User: The target is ribonuclease E inhibitor RraB from Novosphingobium umbonatum.

Target sequence: MLLNYLPTFSGSQGVIMTALDENMVMLREWIEDGLDPSQPTVIDFIHSFHNADDADGFAQAAISIGYEAIAYEPVDEEGIWEVVASCIITPTCDAVTAVEEDLEALALDFDGDSEGWHLPEV

Starting minibinder: EMTDREKFARRVIFRMIYAARQGNKKSFLRYLELFKRNFPDVEYYQEGDYIFFRLAGKLLRVNLEKLQ

Here is the predicted structure of the unmutated complex.
């Protein structure tokens, strides 16, 4: 029952959902699954774009500022393109949120969206 | 323009795509169960090695080949 008590994204009156709030919940779930939040950890940040040129532009921009970035094939036949940008950080909520926000701002230059983050599981 | 609820649903689908790409069946099934619990109104179906999700006028797909 890992996610039954997570904040819903329903239209509750007066509730403002922030990236920080979502990331606190998500990080708690990962810690319960065995993540050691005191250790540098690879985190994959997922982004979506409307076309190949914007996805490539974002990937190159992310690489230029120190991320690994991989563009993948479209997730639908109509051209939603995915780019995963990765870095190693000590995964505090503040650190994850700061990276997520930096990459989200970069993605906006290419008309892209932030789609959350994930730990690599081997 | 997608609602916040629809954006959350899309993020869960992207997590399924991520897990399936890595061949991580355990995580894929966790995200699918989360999706089914929170978005029972979103239609999905399997065709061959893909699951398709109909969300906000788009048909998103998850490639299951590495989970087989």
């Amino acid at each position: 029952m890992l996610l039954n008590y997570l904040p819903t994204f329903s239209g509750s009156q007066g509730v403002i959902m922030t990236a920080l709030d979502e990331n606190m919940v998500m990080l708690r779930e990962w810690i319960e699954d065995g993540l050691d939040p005191s250790q540098p950890t690879v985190i994959d940040f997922i982004h979506s774009f409307h076309n190949a040129d914007d996805a490539d532009g974002f990937a190159q921009a992310a690489i230029s500022i120190g991320y690994e970035a991989i563009a993948y094939e479209p997730v639908d036949e109509e051209g939603i393109w995915e780019v995963v940008a990765s870095c190693i950080i000590t995964p505090t909520c503040d650190a994850v949120t700061a990276v997520e926000e930096d990459l989200e701002a970069l993605a906006l230059d290419f008309d892209g969206d932030s789609e959350g983050w994930h730990l690599p599981e081997v | 323009e997608m609602t916040d609820r629809e954006k959350f649903a899309r993020r869960v689908i992207f997590r399924m795509i991520y897990a399936a790409r890595q061949g991580n069946k355990k995580s894929f099934l966790r995200y699918l169960e989360l999706f089914k619990r929170n978005f029972p109104d979103v239609e999905y179906y399997q065709e061959g090695d893909y699951i398709f999700f109909r969300l906000a006028g788009k048909l998103l797909r998850v490639n299951l080949e590495k989970l087989q």

All structures and binding outcomes here are computed predictions, not measurements.

The first variant combines R10H, F14Y, R15G and L59F. In the binder's first helix, Arg10 forms salt bridges with target Asp113 and Glu115, Phe14 rests against target Ile46, Ser48, Val75, Glu82 and Glu115, and Arg15 meets target Met26. Binder Leu59 grazes target Asp76. Is this predicted to improve on the starting design?

Model: No, it is a predicted step backward, with no reliable placement on the target. Losing two arginines beside an acidic surface may hurt, but the four effects cannot be separated. The start remains the working design.

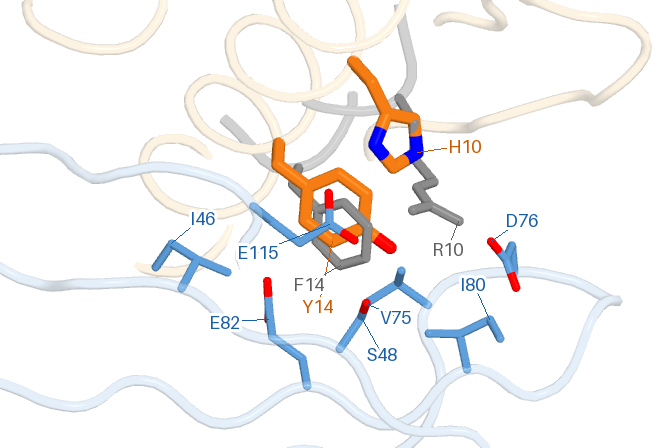
F14Y and R10H near target Ile46, Ser48, Val75, Glu82 and Glu115, with old side chains gray, new ones orange and target residues blue. The close-ups each come from a single predicted structure, whose polar contacts are dashed; only those that persist from model to model count as bonds in the text.

User: Binder Asn63, in the third strand, only brushes target Glu73. Does N63P improve binding?

Model: No, the prediction is a regression, and the binding position becomes uncertain. Proline removes a backbone hydrogen bond donor, which may unsettle the strand in this sequence.

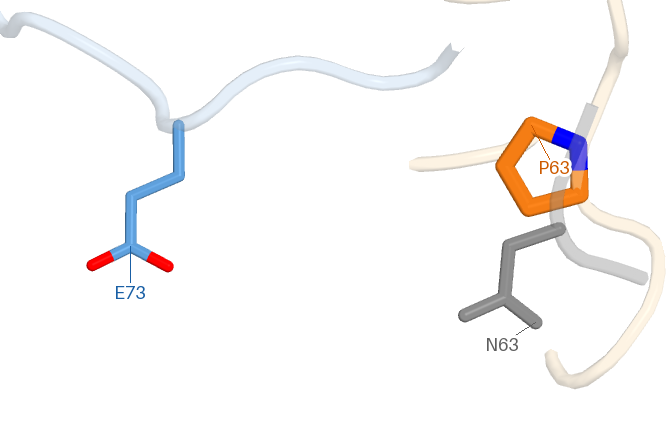
N63P beside target Glu73.

User: Would L59F alone, at the third-strand leucine that grazes target Asp76, be expected to raise or lower binding?

Model: Lower it, most likely. No dependable complex emerges. So faint a contact explains little, though the ring may be too bulky here.

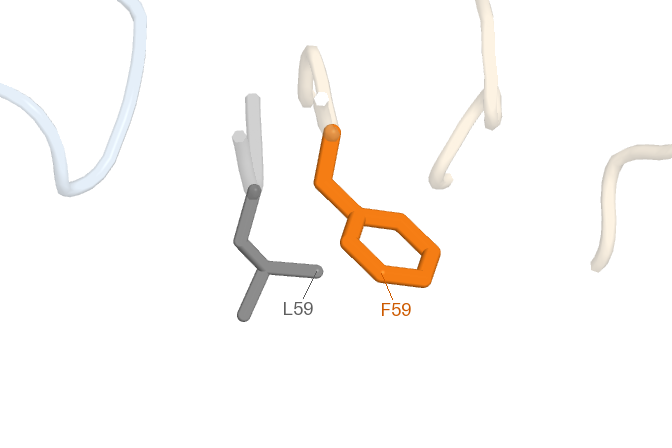
L59F, with no target residue close enough to draw.

User: Binder Phe28, in the second helix, has no lasting contact with the target. Is F28Y predicted to improve on the working design?

Model: Yes, it is a predicted improvement, and F28Y is carried forward. Tyr28 makes no consistent contact either. Elsewhere, binder Phe8 gains packing against target Glu22 and binder Tyr18 against target Pro120, while binder Leu60 leaves target Asp76. The hydroxyl presumably acts indirectly, in a way the contacts do not reveal.

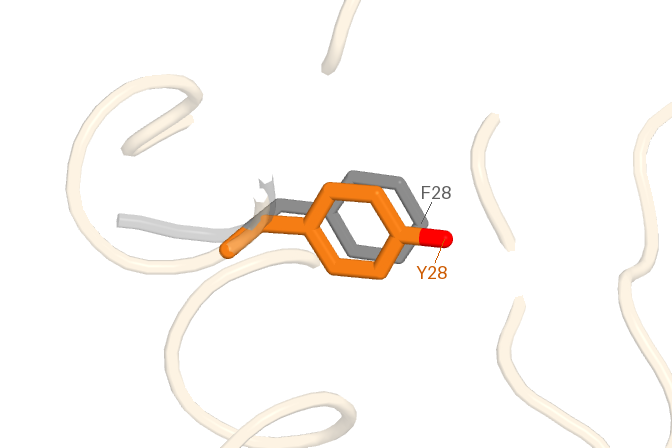
F28Y, with no target residue within drawing range.

User: With Tyr28 in place, binder Asn63 has no regular target partner. Does N63P improve binding now?

Model: No, it is a large computed regression, leaving no trustworthy pose. With no stable contact to lose, the likelier cause is proline's constraint on the backbone in this setting.

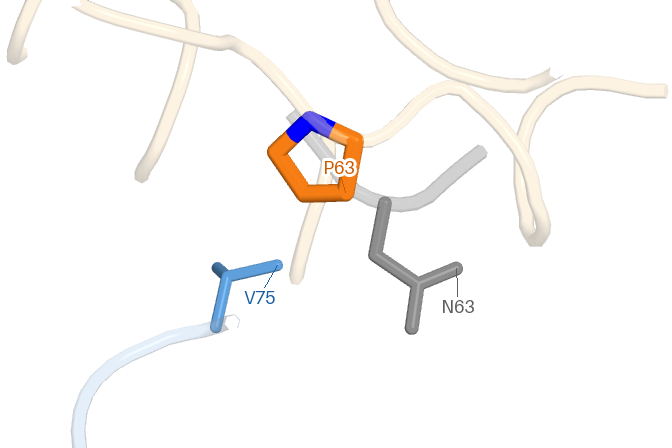
N63P beside target Val75.

User: Binder Arg21, in the first helix, lies against target Tyr72 and forms a salt bridge with target Glu82. Would R21K be expected to raise or lower binding?

Model: Lower it, most likely. Lys21 keeps the salt bridge but loses Tyr72, and the binder shifts. Its Tyr18 picks up target Tyr72 and its Arg30 reaches target Trp30, but its Arg10 loses target Asp113 and its Phe14 loses Glu82. Arginine's flat guanidinium group may suit the aromatic neighbor better in this arrangement.

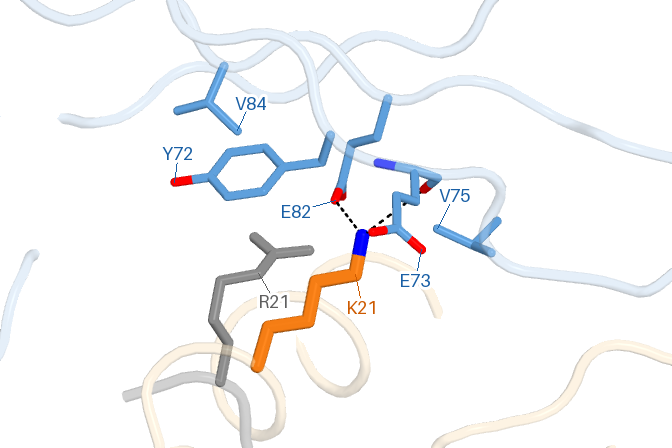
R21K among target Tyr72, Glu73, Val75, Glu82 and Val84.

User: Binder Leu59 now lightly touches target Asp76 and Glu77. Is L59N predicted to be an improvement?

Model: Yes, a large predicted improvement, so L59N joins F28Y in the working design. Asn59 only skims target Val75 and Asp76, but nearby binder Arg61 gains a hydrogen bond to the backbone of target Pro74. Binder Phe8 loses target Glu22, and binder Lys58 loses a salt bridge with target Glu78. A small polar side chain may sit more comfortably beside this acidic loop than leucine or phenylalanine.

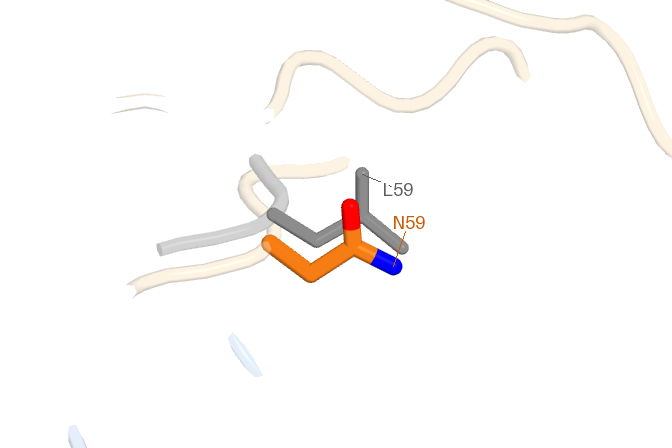
L59N, with no target residue near enough to show.

User: Binder Arg21 still contacts target Tyr72 and Glu82. Does R21K improve binding on this new background?

Model: No, the modelled regression is large. Lysine again holds Glu82 without Tyr72, and the binder moves. Its Phe8 gains target Met17 and Glu22, while its Arg10 loses target Asp113 and its Phe14 loses Glu82. Charge alone apparently cannot preserve this pose.

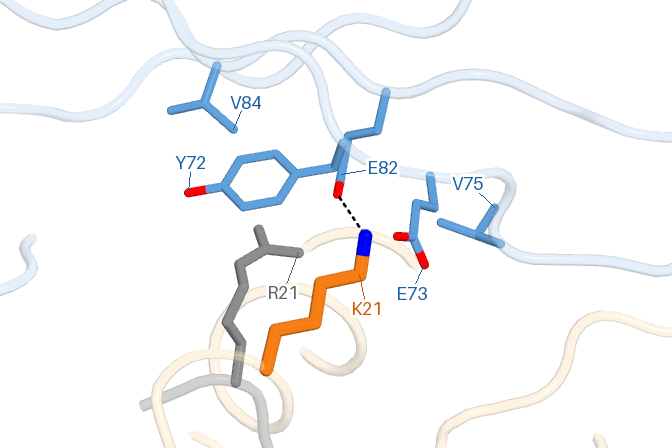
R21K near target Tyr72, Val75 and Glu82.

User: Binder Leu34, in the second helix, makes glancing contact with target Leu3 and Asn4. Would L34F be expected to raise or lower binding?

Model: Neither; predicted binding is about unchanged, and the working design keeps leucine. Phe34 settles against target Val25, Met26 and Glu29 as the binder repositions, and binder Phe8 gains target Glu22 and Met26. However, binder Arg10 loses target Asp113 and binder Phe14 loses target Val75. The gains along the target helix plausibly cancel against these losses.

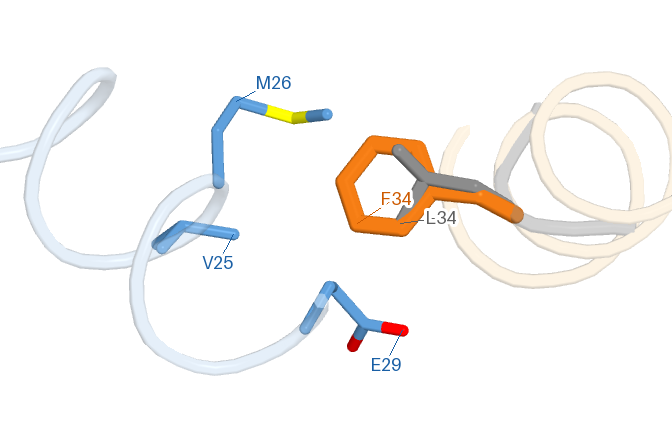
L34F beside target Val25, Met26 and Glu29, with the old binder laid onto the new pose.

User: Binder Phe14 sits against target Ile46, Ser48, Val75, Glu82 and Glu115. Is F14I predicted to improve on the working design?

Model: No, it is a large predicted step backward, with no credible docking. Isoleucine is hydrophobic too, but its shorter, branched side chain probably cannot cover the target's sheet as a flat ring does.

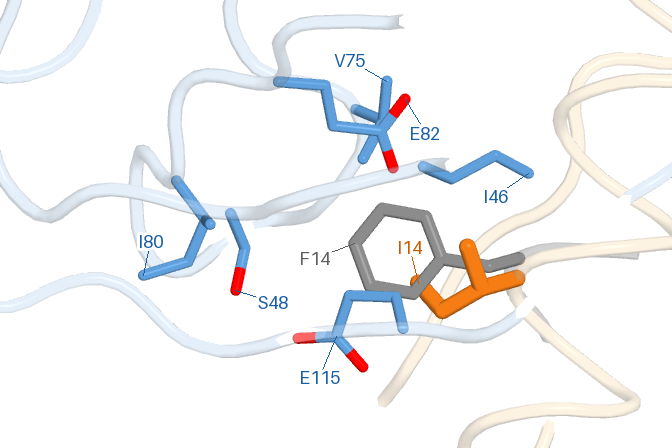
F14I among target Ile46, Ser48, Val75, Ile80, Glu82 and Glu115.

User: In the binder's first helix, Arg5 touches target Phe9, Arg10 pairs with target Asp113 and Glu115, Ile17 meets target Val75, and Arg21 holds target Tyr72 and Glu82. Does combining R5M, R10I, I17H and R21Y improve binding?

Model: No, a large regression is predicted, and the binder has no clear placement. Removing three positive charges, two of them in salt bridges, is a plausible cause, although no single replacement can be blamed.

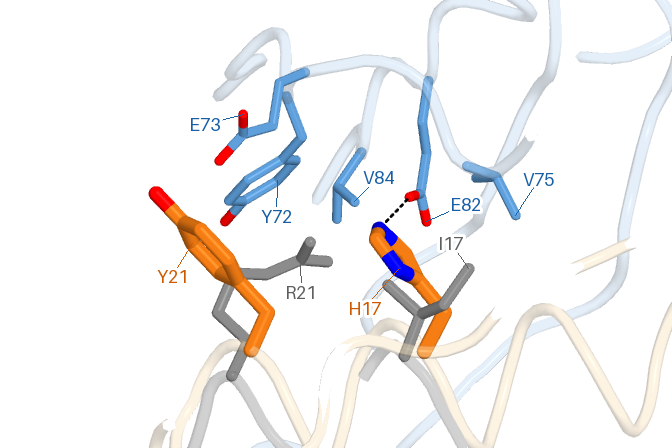
R21Y and I17H near target Tyr72, Val75 and Glu82.

User: Binder Phe14 covers the patch around target Ile46, and binder Arg15 meets target Met26. In the binder's second helix, Arg37 brushes target Leu3 and Asn4, and Asn38 brushes target Pro7 and Thr8. Would F14L, R15K, R37A and N38K together be expected to raise or lower binding?

Model: Lower it, most likely, and by a lot. The modelled complex is too uncertain to give contacts. Loss of the ring would fit the F14I result, but the other replacements may contribute.

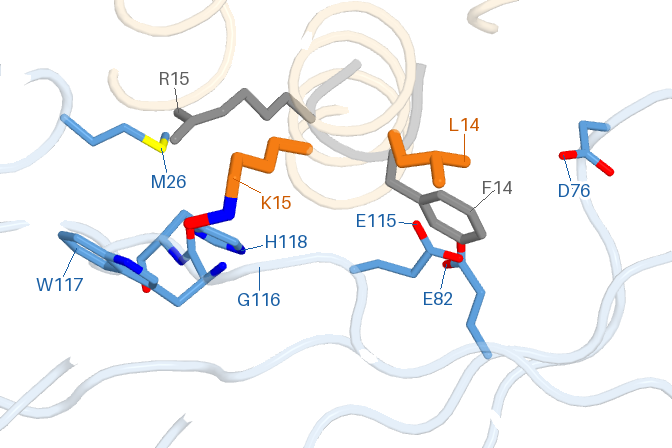
F14L and R15K near target Met26, Glu82, Glu115 and Trp117.

User: Is R21A, which trims away the side chain touching target Tyr72 and Glu82, predicted to be an improvement?

Model: No, it is a large step backward in the predictions, without a well-defined pose. Alanine is uncharged and presumably too short to reach either partner.

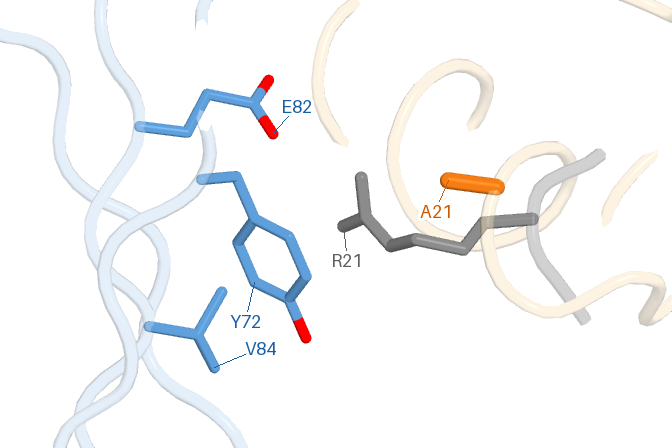
R21A beside target Tyr72, Glu82 and Val84.

User: Does R21G, replacing that same arginine, improve binding?

Model: No, it is a large computed regression. Gly21 makes no persistent target contact, and the binder shifts, its Phe8 gaining target Glu22 and Met26 while its Arg10 loses target Asp113. The missing Glu82 salt bridge probably matters, and glycine may also loosen the helix.

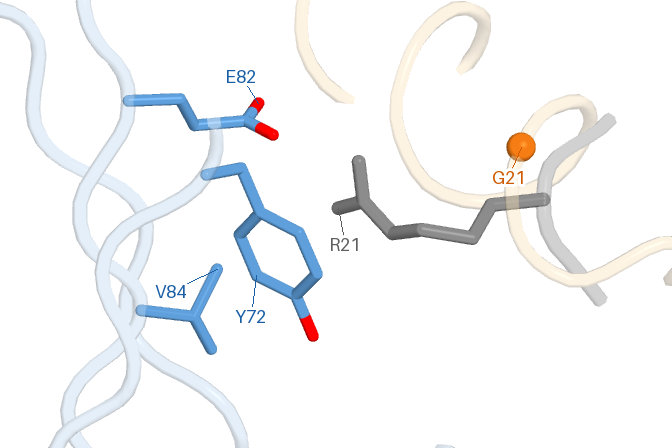
R21G beside target Tyr72, Glu82 and Val84.

User: Would L34V, at the binder leucine that skims target Leu3 and Asn4, be expected to raise or lower binding?

Model: Lower it sharply, most likely, with no convincing predicted complex. Those light contacts do not explain such a drop. Valine is smaller and less favorable in helices than leucine or phenylalanine, so the binder's own structure may suffer.

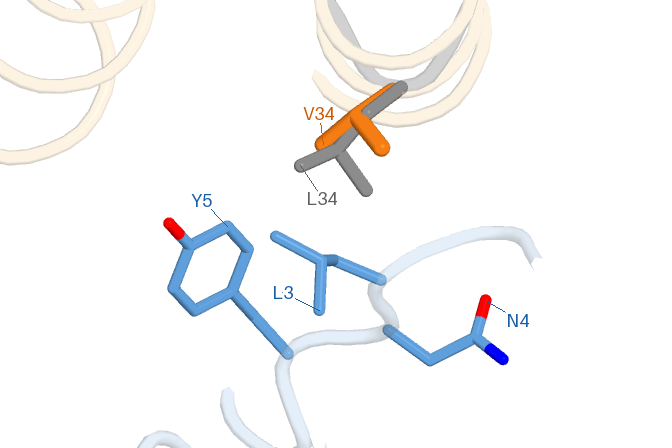
L34V near target Leu3, Asn4 and Tyr5, with the variant laid onto the earlier design's pose.

User: Binder Leu60, in the third strand, leans on target Ile80. Is L60V predicted to improve on the working design?

Model: No, it is a large predicted step backward, and the binder's position is unresolved. Valine generally suits strands, so the problem may be its shorter reach toward Ile80 or the binder's own core.

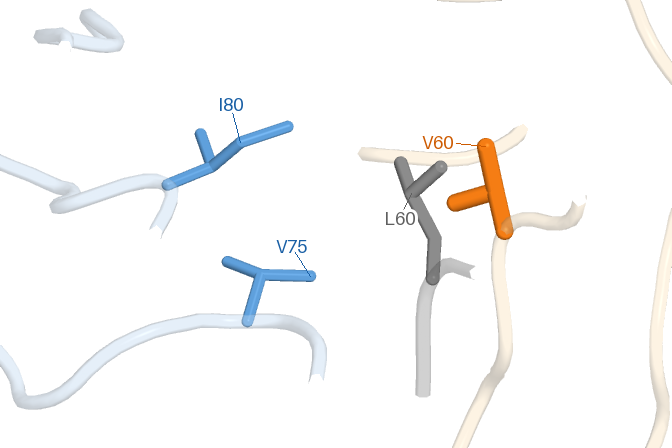
L60V beside target Val75 and Ile80.

User: Binder Arg21 holds target Tyr72 and Glu82, and binder Leu34 grazes target Leu3 and Asn4. The binder's loop residue Asn24 and strand residue Asn63 have no stable target contacts. Does combining R21K, N24D, L34F and N63P improve binding?

Model: Yes, it is a large predicted improvement, and all four are carried forward. In a shifted pose, Lys21 keeps the Glu82 salt bridge, hydrogen bonds to the backbone of target Glu73 and touches target Val75. Pro63 also rests on Val75, Phe34 covers target Val25, Met26 and Glu29, and Asp24 just brushes target His118. Binder Phe8 gains target Glu22 and Met26, while binder Arg10 loses target Asp113 and binder Phe14 loses target Ile46 and Val75.

Separately, R21K and N63P are predicted to hurt and L34F is about neutral. N24D is never tried alone, nor is N63P alone once Asn59 is present. The replacements may jointly support a pose in which lysine and proline both find partners, but none can take the credit individually.

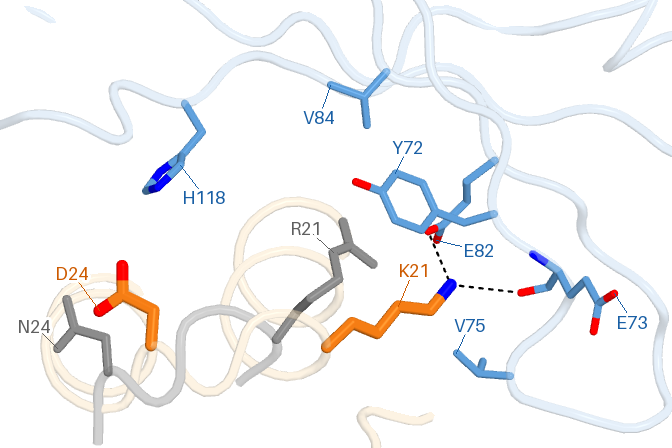
R21K and N24D near target Tyr72, Glu73, Val75, Glu82 and His118.

User: Which design comes out best overall?

Model: The one carrying R21K, N24D, F28Y, L34F, L59N and N63P. It is predicted to bind far better than the start, with a confidently modelled interface.

Final sequence: EMTDREKFARRVIFRMIYAAKQGDKKSYLRYLEFFKRNFPDVEYYQEGDYIFFRLAGKNLRVPLEKLQ

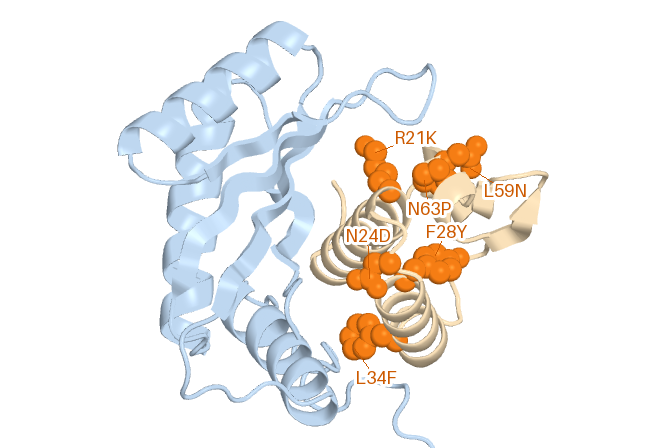
The whole final complex, with the target pale blue, the binder pale orange and side chains that differ from the start as orange spheres.

User: What does this target want from a binder?

Model: The predictions favor a first helix presenting aromatic rings flanked by positive charges. Binder Phe14 lies on target Ser48, Ile80, Glu82 and Glu115. Binder Tyr18 hydrogen bonds to target Asp44 and contacts target Ile46, Tyr72, Val84 and His118. Around them, binder Arg10, Arg11 and Lys21 pair with target Glu115, Glu22 and Glu82, respectively.

The binder's second helix repeats this chemistry. Its Tyr31 and Phe34 cover the target helix around Met26, while its Arg30 and Arg37 pair with target Asp33 and Glu29. On the third strand, binder Arg61 pairs with target Asp76 and binder Pro63 meets target Val75. Several of these roles, including those of Tyr18 and Tyr31, rest on modelled contacts alone.

Single replacements favor phenylalanine at binder position 14, a long positive side chain at 21, tyrosine at 28, small polar asparagine at 59 and leucine at 60. The predictions argue against removing the ring at 14 or the charge at 21, shortening 34 or 60 to valine, and placing phenylalanine at 59. They favor lysine at 21 and proline at 63 only in the combination that also includes Asp24 and Phe34.